The binder covered a largely helical face of rubrerythrin from Caldanaerobius, along with an adjoining loop. This surface mixed tyrosines and aliphatic side chains with serines and charged residues. The binder was a nanobody, which met it with all three CDRs and part of its framework. None of the binders described here was made or assayed, and their structures and binding effects are all predictions.

Target sequence: MTEYYDFISKVYYALIDEAKAIKSYNVLLKMAPEEDIEIIKSIIEDEEKHYRYFLSMYMSMTYQAPPMFEIEVHLADEYADALEDALNDELGAAKYYMQILLLAPNMYYKERIHSIIVDEQIHATKLEHVYVKED

Starting nanobody: QVQLVETGGGLVQPGGSLRLSCAASGFTFKDYFFGWARQVPGKGLEWVSYIDADGFTVYQDSVKGRFTISRDNAKSTVYLQMNSLKPEDTAVYYCATGLFDIEDYSPKNSWGQGTQVTVSS

The predicted pose of the binder on its target:
């Protein structure tokens, strides 16, 4: 069915987006002042969990590893600008993942995707708090 | 080195039971999902059961009520308890998980070598 392939295709792009987020946050962590390190680390842990959920969805539906991809990330030179970019990326991911949720073929996937969307919104809130402090 | 090793296969009569084990090493077991898939003779690979890191389980309709997937994080082992076995359950059973390279976050399969289950009179 077309909906089956659309869902798998979107899950694959979600894998790439999560991998980019993980890599980006690891770079951001190196720019971060001491007081922000634990918040950023907690976000990285969540993004790795999200990656594993999308990977499980892909493999359980296709019985194959997803195609290999390469990731390149480039953050803004200034920490505050990189924070704002990360915040916007979190909000964008939440909107995109809602499209995936609507296509999900069963309640298990819907529940996992919903939890990911909640996490992305929590991350945006945390980054907003950190960003305001940098003013 | 990532490894998944299945054991517990064998020959059983219809109505019998087997318990498959999948010993995992080389990664942080508790963070990962695991699945059992089977290769039925003359057919393709089909999914049997899945357990996520939180312990949520999913089963193919044909095995519901007969098979139970479980995990023991302390032993880094996934189990598939197979009861009321039928000839159509005859297959090579594989344990699988999805991993990624932490340096480039590229996805990787990890499959065991499989264990044969034969249900025959």
């Amino acid at each position: 069915m077309t909906e089956y392939y659309d869902f798998i295709s979107k899950v694959y792009y979600a894998l790439i987006d999560e991998a980019k987020a993980i890599k980006s946050y690891n770079v951001l962590l190196k720019m971060a002042p001491e007081e922000d390190i634990e918040i950023i680390k907690s976000i990285i842990e969540d993004e790795e969990k999200h990656y594993r959920y999308f990977l499980s969805m892909y493999m359980s539906m296709t019985y194959q590893a997803p195609p290999m991809f390469e990731i390149e990330v480039h953050l803004a030179d200034e920490y505050a600008d990189a924070l704002e970019d990360a915040l916007n990326d979190e909000l964008g991911a939440a909107k995109y993942y809602m499209q995936i949720l609507l296509l999900a073929p069963n309640m298990y996937y819907k529940e996992r995707i919903h939890s990911i969307i909640v996490d992305e919104q929590i991350h945006a809130t945390k980054l907003e708090h950190v960003y305001v402090k940098e003013d | 080195q990532v490894q998944l090793v299945e054991t517990g296969g064998g020959l059983v009569q219809p109505g019998g039971s087997l318990r498959l084990s999948c010993a995992a090493s080389g990664f942080t077991f508790k963070d990962y999902f695991f699945g059992w898939a089977r290769q039925v003779p003359g057919k393709g690979l089909e999914w049997v059961s899945y357990i996520d890191a939180d312990g949520f389980t999913v089963y193919q309709d044909s095995v519901k009520g007969r098979f139970t997937i479980s995990r023991d994080n302390a032993k880094s082992t996934v189990y598939l308890q197979m009861n009321s076995l039928k000839p159509e359950d005859t297959a090579v059973y594989y344990c699988a998980t999805g991993l990624f390279d932490i340096e480039d976050y590229s996805p990787k399969n990890s499959w065991g070598q499989g264990t044969q289950v034969t249900v025959s009179s």

Residues are numbered sequentially along each chain, not by an antibody scheme. Every mutation was made in the binder, and each trial was built on and compared with the best design so far, called the reference.

Trial 1 introduced A53→M and V58→T in CDR2, and predicted binding was greatly improved. Neither original residue had touched the target consistently, whereas the methionine lay against target R52 and Y53 and the threonine against target S60. The pose also shifted, bringing binder D54 to target Y108 and breaking the salt bridge from binder D52 to target R112. The credit could not be divided, and both mutations entered the reference.

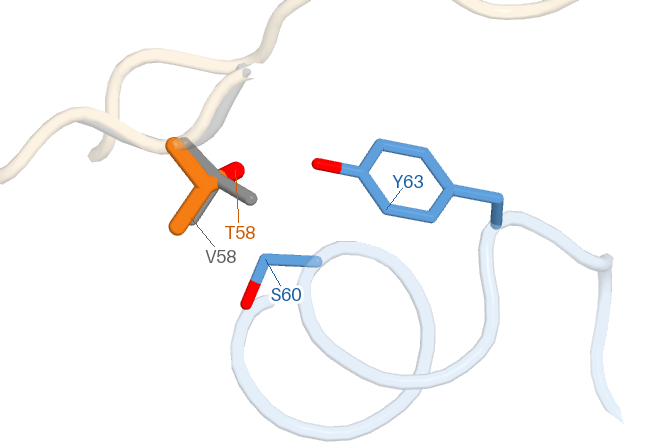
V58→T near target S60 and Y63, with the old binder laid onto the new pose, the old side chain gray, the new one orange and target residues blue. These views use one predicted model apiece and draw its polar contacts as dashes; the text counts only contacts that most of the models share.

In trial 2, F33→G in CDR1 and P107→V in CDR3 were predicted to be harmful. The phenylalanine had covered target L55, S56 and M59, and glycine kept none of these contacts. Valine retained the proline's contact with target P66 and added Y51, L55 and A65 of the target, but this apparently did not make up for the missing rings.

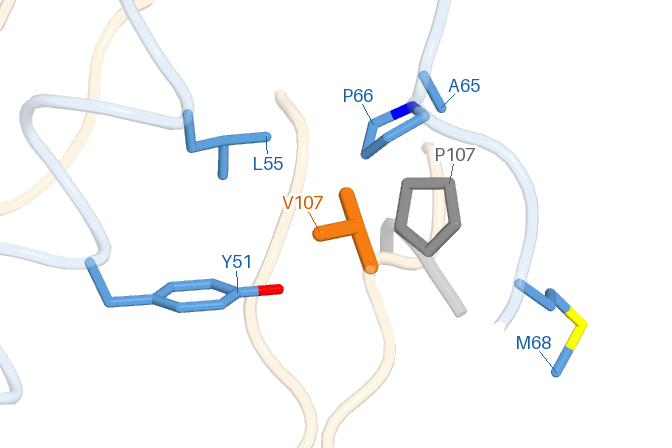
P107→V among target Y51, L55, A65, P66 and M68.

Trial 3 paired F33→N with D54→E in CDR2, and predicted binding was sharply reduced. Asparagine traded the ring's contacts for a hydrogen bond to the backbone of target R52. Glutamate still bonded to target Y53 but lost the aspartate's links to target Y108 and R112, so preserving the charge did not preserve the salt bridge.

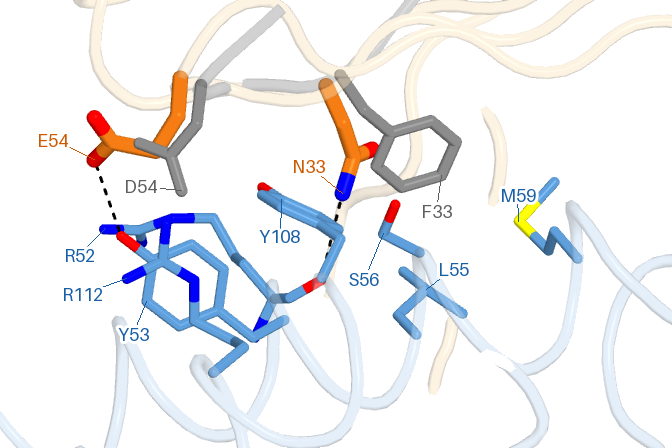
F33→N and D54→E with target R52, Y53, L55, S56, M59, Y108 and R112.

M53→I, alone in trial 4, was predicted to be very harmful. Methionine had spanned target R52 and Y53, while isoleucine reached only the tyrosine, and binder framework residue Q60 parted from target Y63. Both side chains are hydrophobic, which suggested that methionine's length and flexibility mattered here.

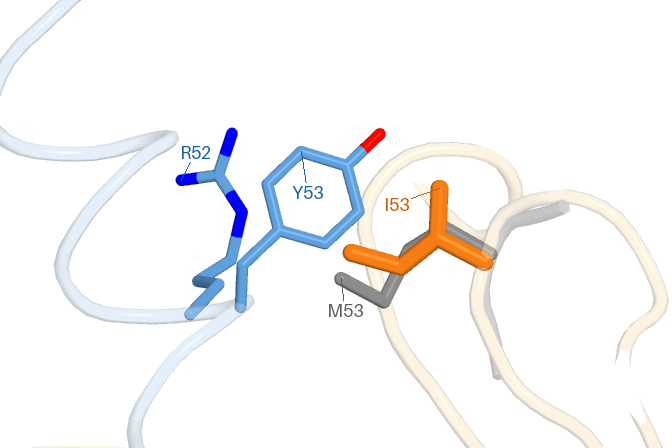
M53→I beside target R52 and Y53.

With D52→Y in CDR2 and I102→Y in CDR3, trial 5 greatly reduced predicted binding. The tyrosine at 52 touched target Y53, S56 and Y108 but lacked the aspartate's hydrogen bond to the last of these. The tyrosine at 102 bonded to target E48 from a previously idle position. Binder D54 and F56 lost packing against target Y108 and Y109, respectively, perhaps because the added bulk crowded CDR2.

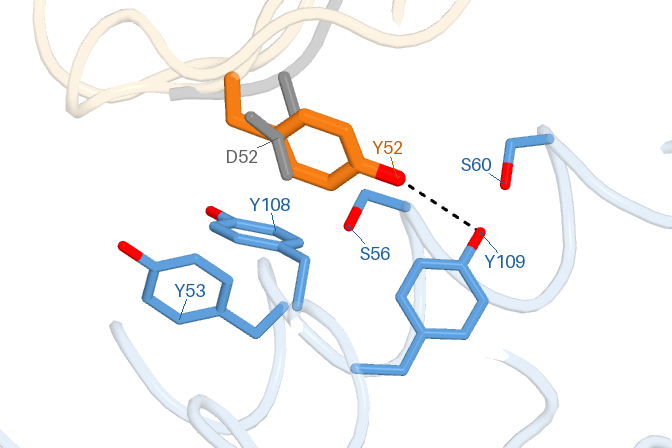
D52→Y with target Y53, S56, S60, Y108 and Y109.

Trial 6 made the single mutation F33→Y, and predicted binding was reduced. The ring still rested on target L55, S56 and M59, and only the packing of binder Q60 against target Y63 disappeared. The contacts explained little, although a hydroxyl may be costly to bury in this largely nonpolar patch.

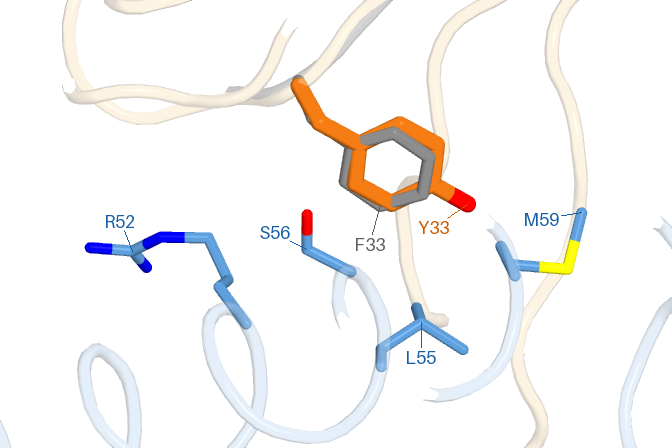
F33→Y against target R52, L55, S56 and M59.

The CDR2 mutations Y50→H and T58→Y of trial 7 were together predicted to be harmful. Histidine bonded to target S56 but gave up the original tyrosine's contacts with target M59, S60 and Y63. The new tyrosine at 58 met only target S60, as threonine had. Binder D54, F56 and Y59 also lost contacts, suggesting a poorer fit across the loop.

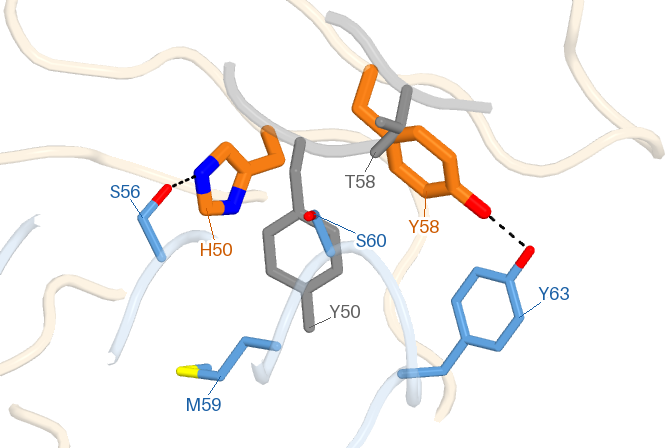
Y50→H and T58→Y near target S56, M59, S60 and Y63.

Trial 8 combined F33→L with P107→K and strongly reduced predicted binding. Leucine kept target S56 but not the hydrophobic L55 and M59 beside it, and lysine left target P66 without finding a lasting partner. Elsewhere in CDR3, binder I102 took over from F100 against target Y51. Lost nonpolar contact at either mutated site could have been responsible.

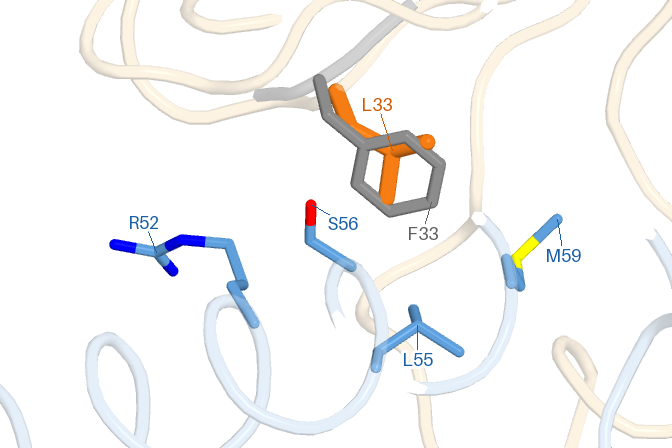
F33→L with target R52, L55, S56 and M59.

In trial 9, D31→E in CDR1 and Y105→F in CDR3 left predicted binding essentially unchanged. Glutamate kept the hydrogen bond from its backbone to target R52 and added a salt bridge. Where the tyrosine had leaned on target I71, phenylalanine also reached target A19, I22, K23, Y51 and F69. The extra contacts brought no evident benefit, and neither mutation was kept.

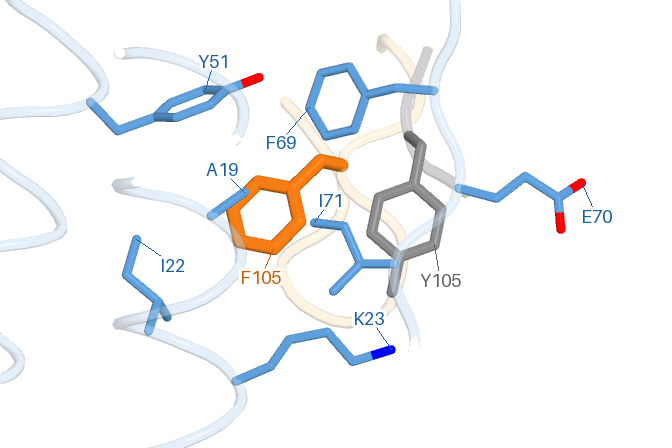
Y105→F among target A19, I22, K23, Y51, F69 and I71.

Trial 10 tested D54→F, which was predicted to be severely harmful. The aspartate had formed hydrogen bonds with target Y53 and Y108 and a salt bridge with target R112. Phenylalanine lay against target Y53 and R112 but could supply neither kind of bond. Together with the earlier glutamate, this pointed to a preference for a short acidic side chain.

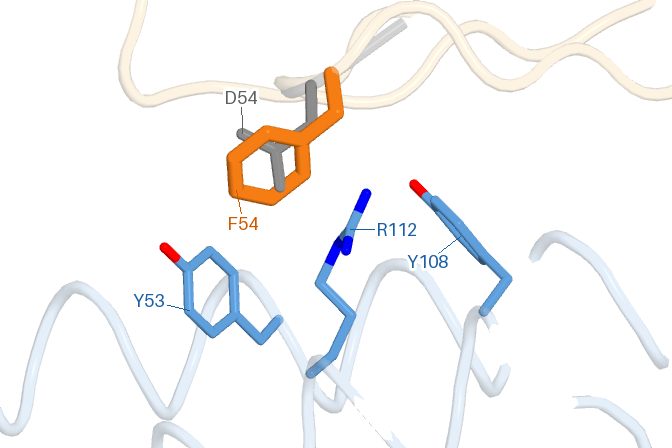
D54→F beside target Y53, Y108 and R112.

D52→E and I102→M followed in trial 11, where predicted binding was greatly reduced. The longer acid switched its hydrogen bond from target Y108 to target S56, while methionine only grazed target N26 and E48. Binder D54 lost its bond to target Y53, and binder F56 left target Y109. As with tyrosine, a larger residue at 52 may have disturbed its neighbours, though position 102 changed both times.

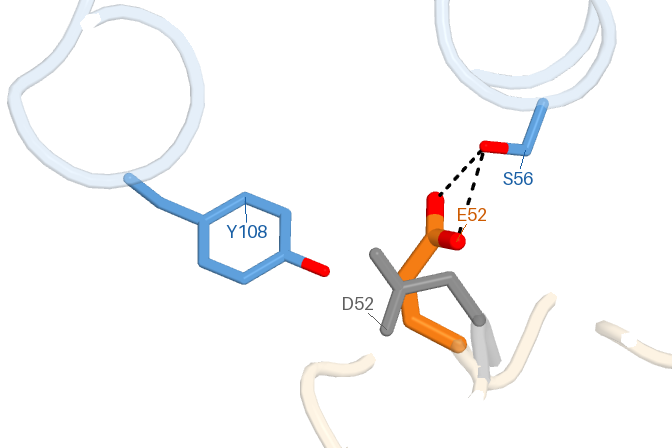
D52→E near target S56 and Y108.

Trial 12 placed S106→V and N109→L in CDR3, a pair predicted to be harmless but of no clear help. Valine settled against target M68 and F69, and leucine against target M59, where the polar originals had made only glancing contact. The contacts did not explain the lack of gain, and the reference stayed as it was.

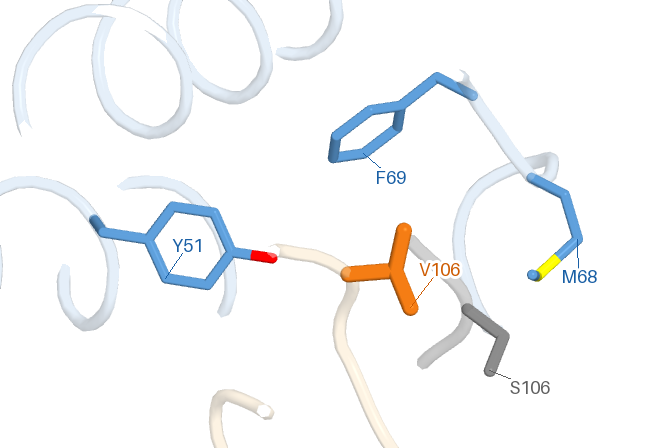
S106→V with target Y51, M68 and F69, the old binder laid onto the new pose.

N109→I, on its own in trial 13, improved predicted binding. Isoleucine gave target M59 a hydrophobic partner where asparagine had merely brushed it, and the backbone of binder Y105 gained a hydrogen bond to target Y51. Leucine had reached the same methionine, so either isoleucine's shape fitted better or the accompanying valine had masked a benefit. N109→I joined the reference.

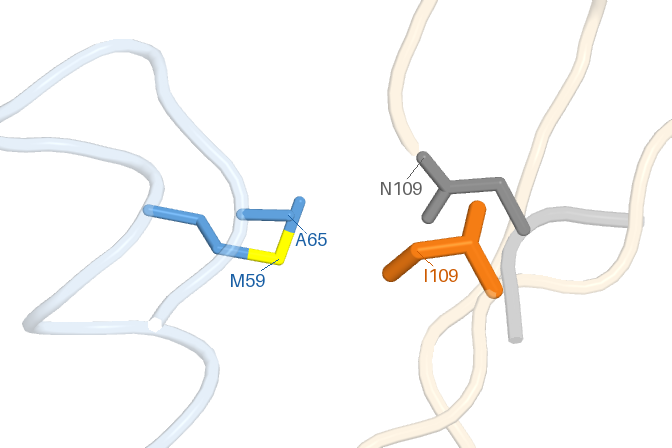
N109→I beside target M59 and A65.

In trial 14, T58→A and P107→G were predicted to be very harmful. Alanine scarcely reached target S60, which threonine had covered. Glycine bonded through its backbone to target Y51 but gave up the proline's contacts with target P66 and F69. Binder F100 and Y105 lost contacts too, consistent with a loosened CDR3, although neither mutation was isolated.

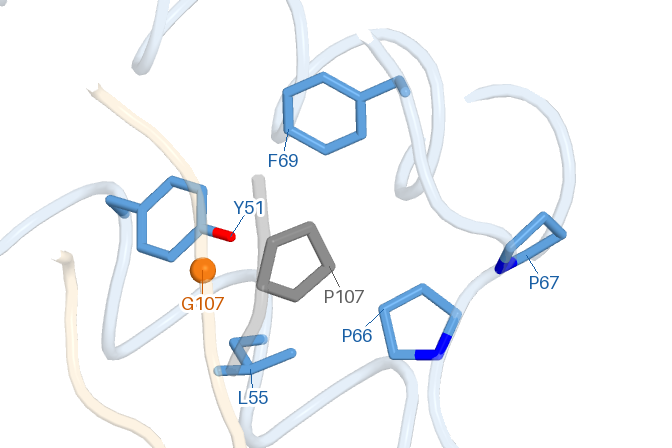
P107→G with target Y51, L55, P66, P67 and F69.

Trial 15 made only P107→D, and predicted binding was greatly reduced. Aspartate turned to target Y51 and L55, hydrogen bonding to the tyrosine, and abandoned target P66 and F69. Binder F100 again lost target E48, and binder Y105 its bond to target Y51. Proline probably offered both a nonpolar ring for the target's loop and a restraint on the shape of CDR3.

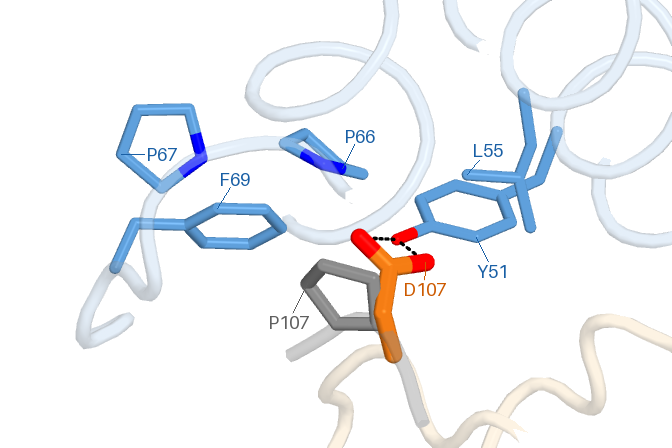
P107→D among target Y51, L55, P66, P67 and F69.

T58→D in trial 16 was predicted to be harmful. Unlike threonine, aspartate made only faint contact with target S60. Binder Y50 moved from target M59 and Y63 to target S56, and binder Q60 lost its backbone bond to target Y63, although binder W47 gained a bond to that residue's backbone. A charge here seemed to unsettle the surrounding packing.

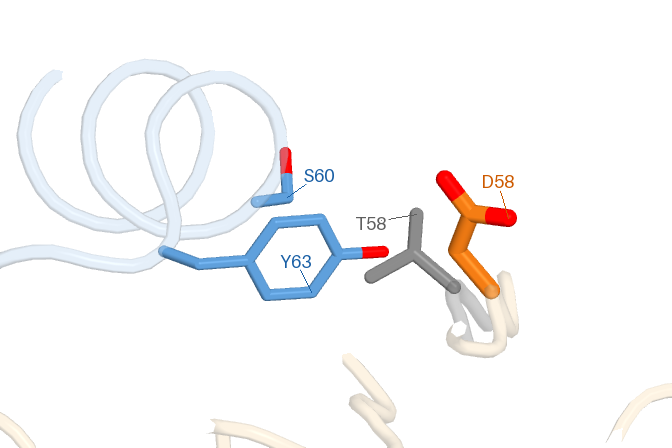
T58→D near target S60 and Y63.

Trial 17 introduced D104→T in CDR3, and predicted binding was improved. Both residues only skimmed the target loop around F69 and I71, but binder S106 gained a hydrogen bond to the backbone of target F69. The benefit may have come from a subtle adjustment of CDR3 or from removing a negative charge near target E70. The mutation was carried forward.

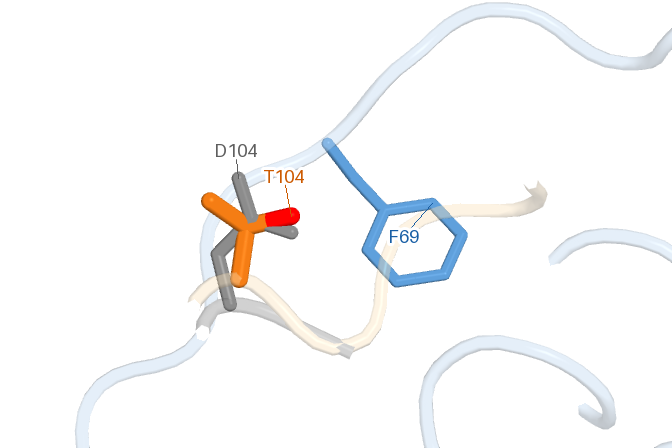
D104→T beside target F69.

In trial 18, the CDR3 mutations L99→D and S106→G were predicted to be helpful. Leucine had hardly engaged target Y51 and L55, whereas aspartate formed a salt bridge with target R52, which also gained a hydrogen bond with binder Y32. Glycine surrendered the serine's bond to target F69, binder D52 left target Y108, and binder K30 approached the like-charged target K49. The new pairing with the arginine plausibly outweighed these costs, though glycine may have contributed, as binder P107 now reached target M68. Both mutations were kept.

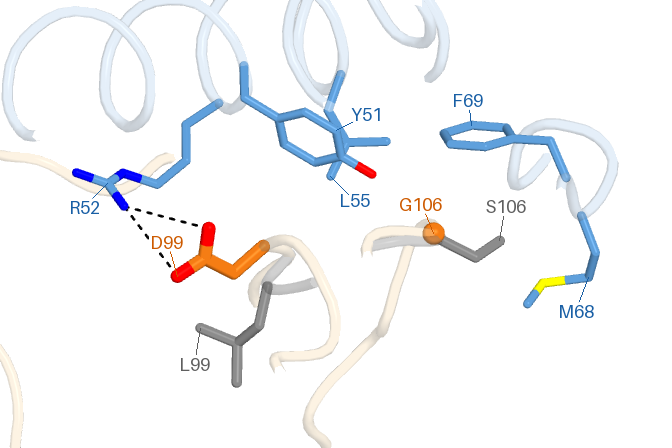
L99→D and S106→G with target Y51, R52, L55, M68 and F69.

This design was the best overall. It carried A53→M, V58→T, L99→D, D104→T, S106→G and N109→I, and its predicted binding was greatly improved over the start, with a confidently modelled interface.

Final nanobody: QVQLVETGGGLVQPGGSLRLSCAASGFTFKDYFFGWARQVPGKGLEWVSYIDMDGFTTYQDSVKGRFTISRDNAKSTVYLQMNSLKPEDTAVYYCATGDFDIETYGPKISWGQGTQVTVSS

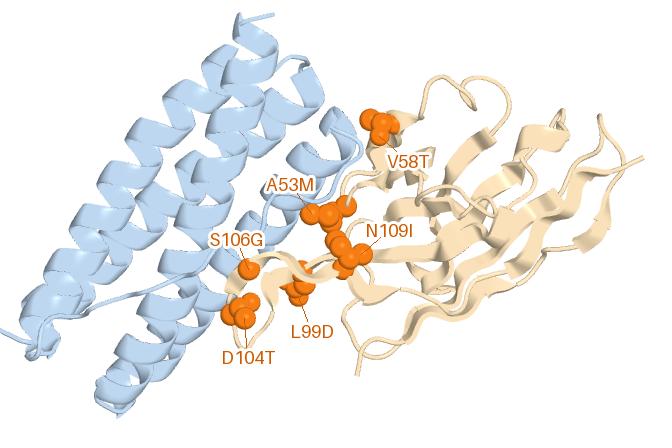
The whole final complex, with the target pale blue, the binder pale orange and side chains that differ from the start as orange spheres.

The predictions favored a binder with closely fitted nonpolar side chains: phenylalanine at 33 over target L55 and M59, a long, flexible methionine at 53 across target R52 and Y53, proline at 107 against target P66 and F69, and isoleucine at 109 beside target M59. They also favored short acids facing the target's arginines, with binder D54 at target R112 and, on the evidence of a paired mutation, binder D99 at target R52. Threonine was preferred to aspartate at binder positions 58 and 104, while the binder's aromatic W47, Y50, F56, F100 and Y105 covered much of the remaining surface.

The changes to avoid, by the same predictions, were shrinking the side chain at binder position 33 or adding a hydroxyl to it, branching at 53, and replacing the aspartate at 54 or the proline at 107. Larger residues at 52 and histidine at 50 were also disfavored, though only in combination with other mutations. New contacts alone were a poor guide to predicted binding, especially when they displaced established ones.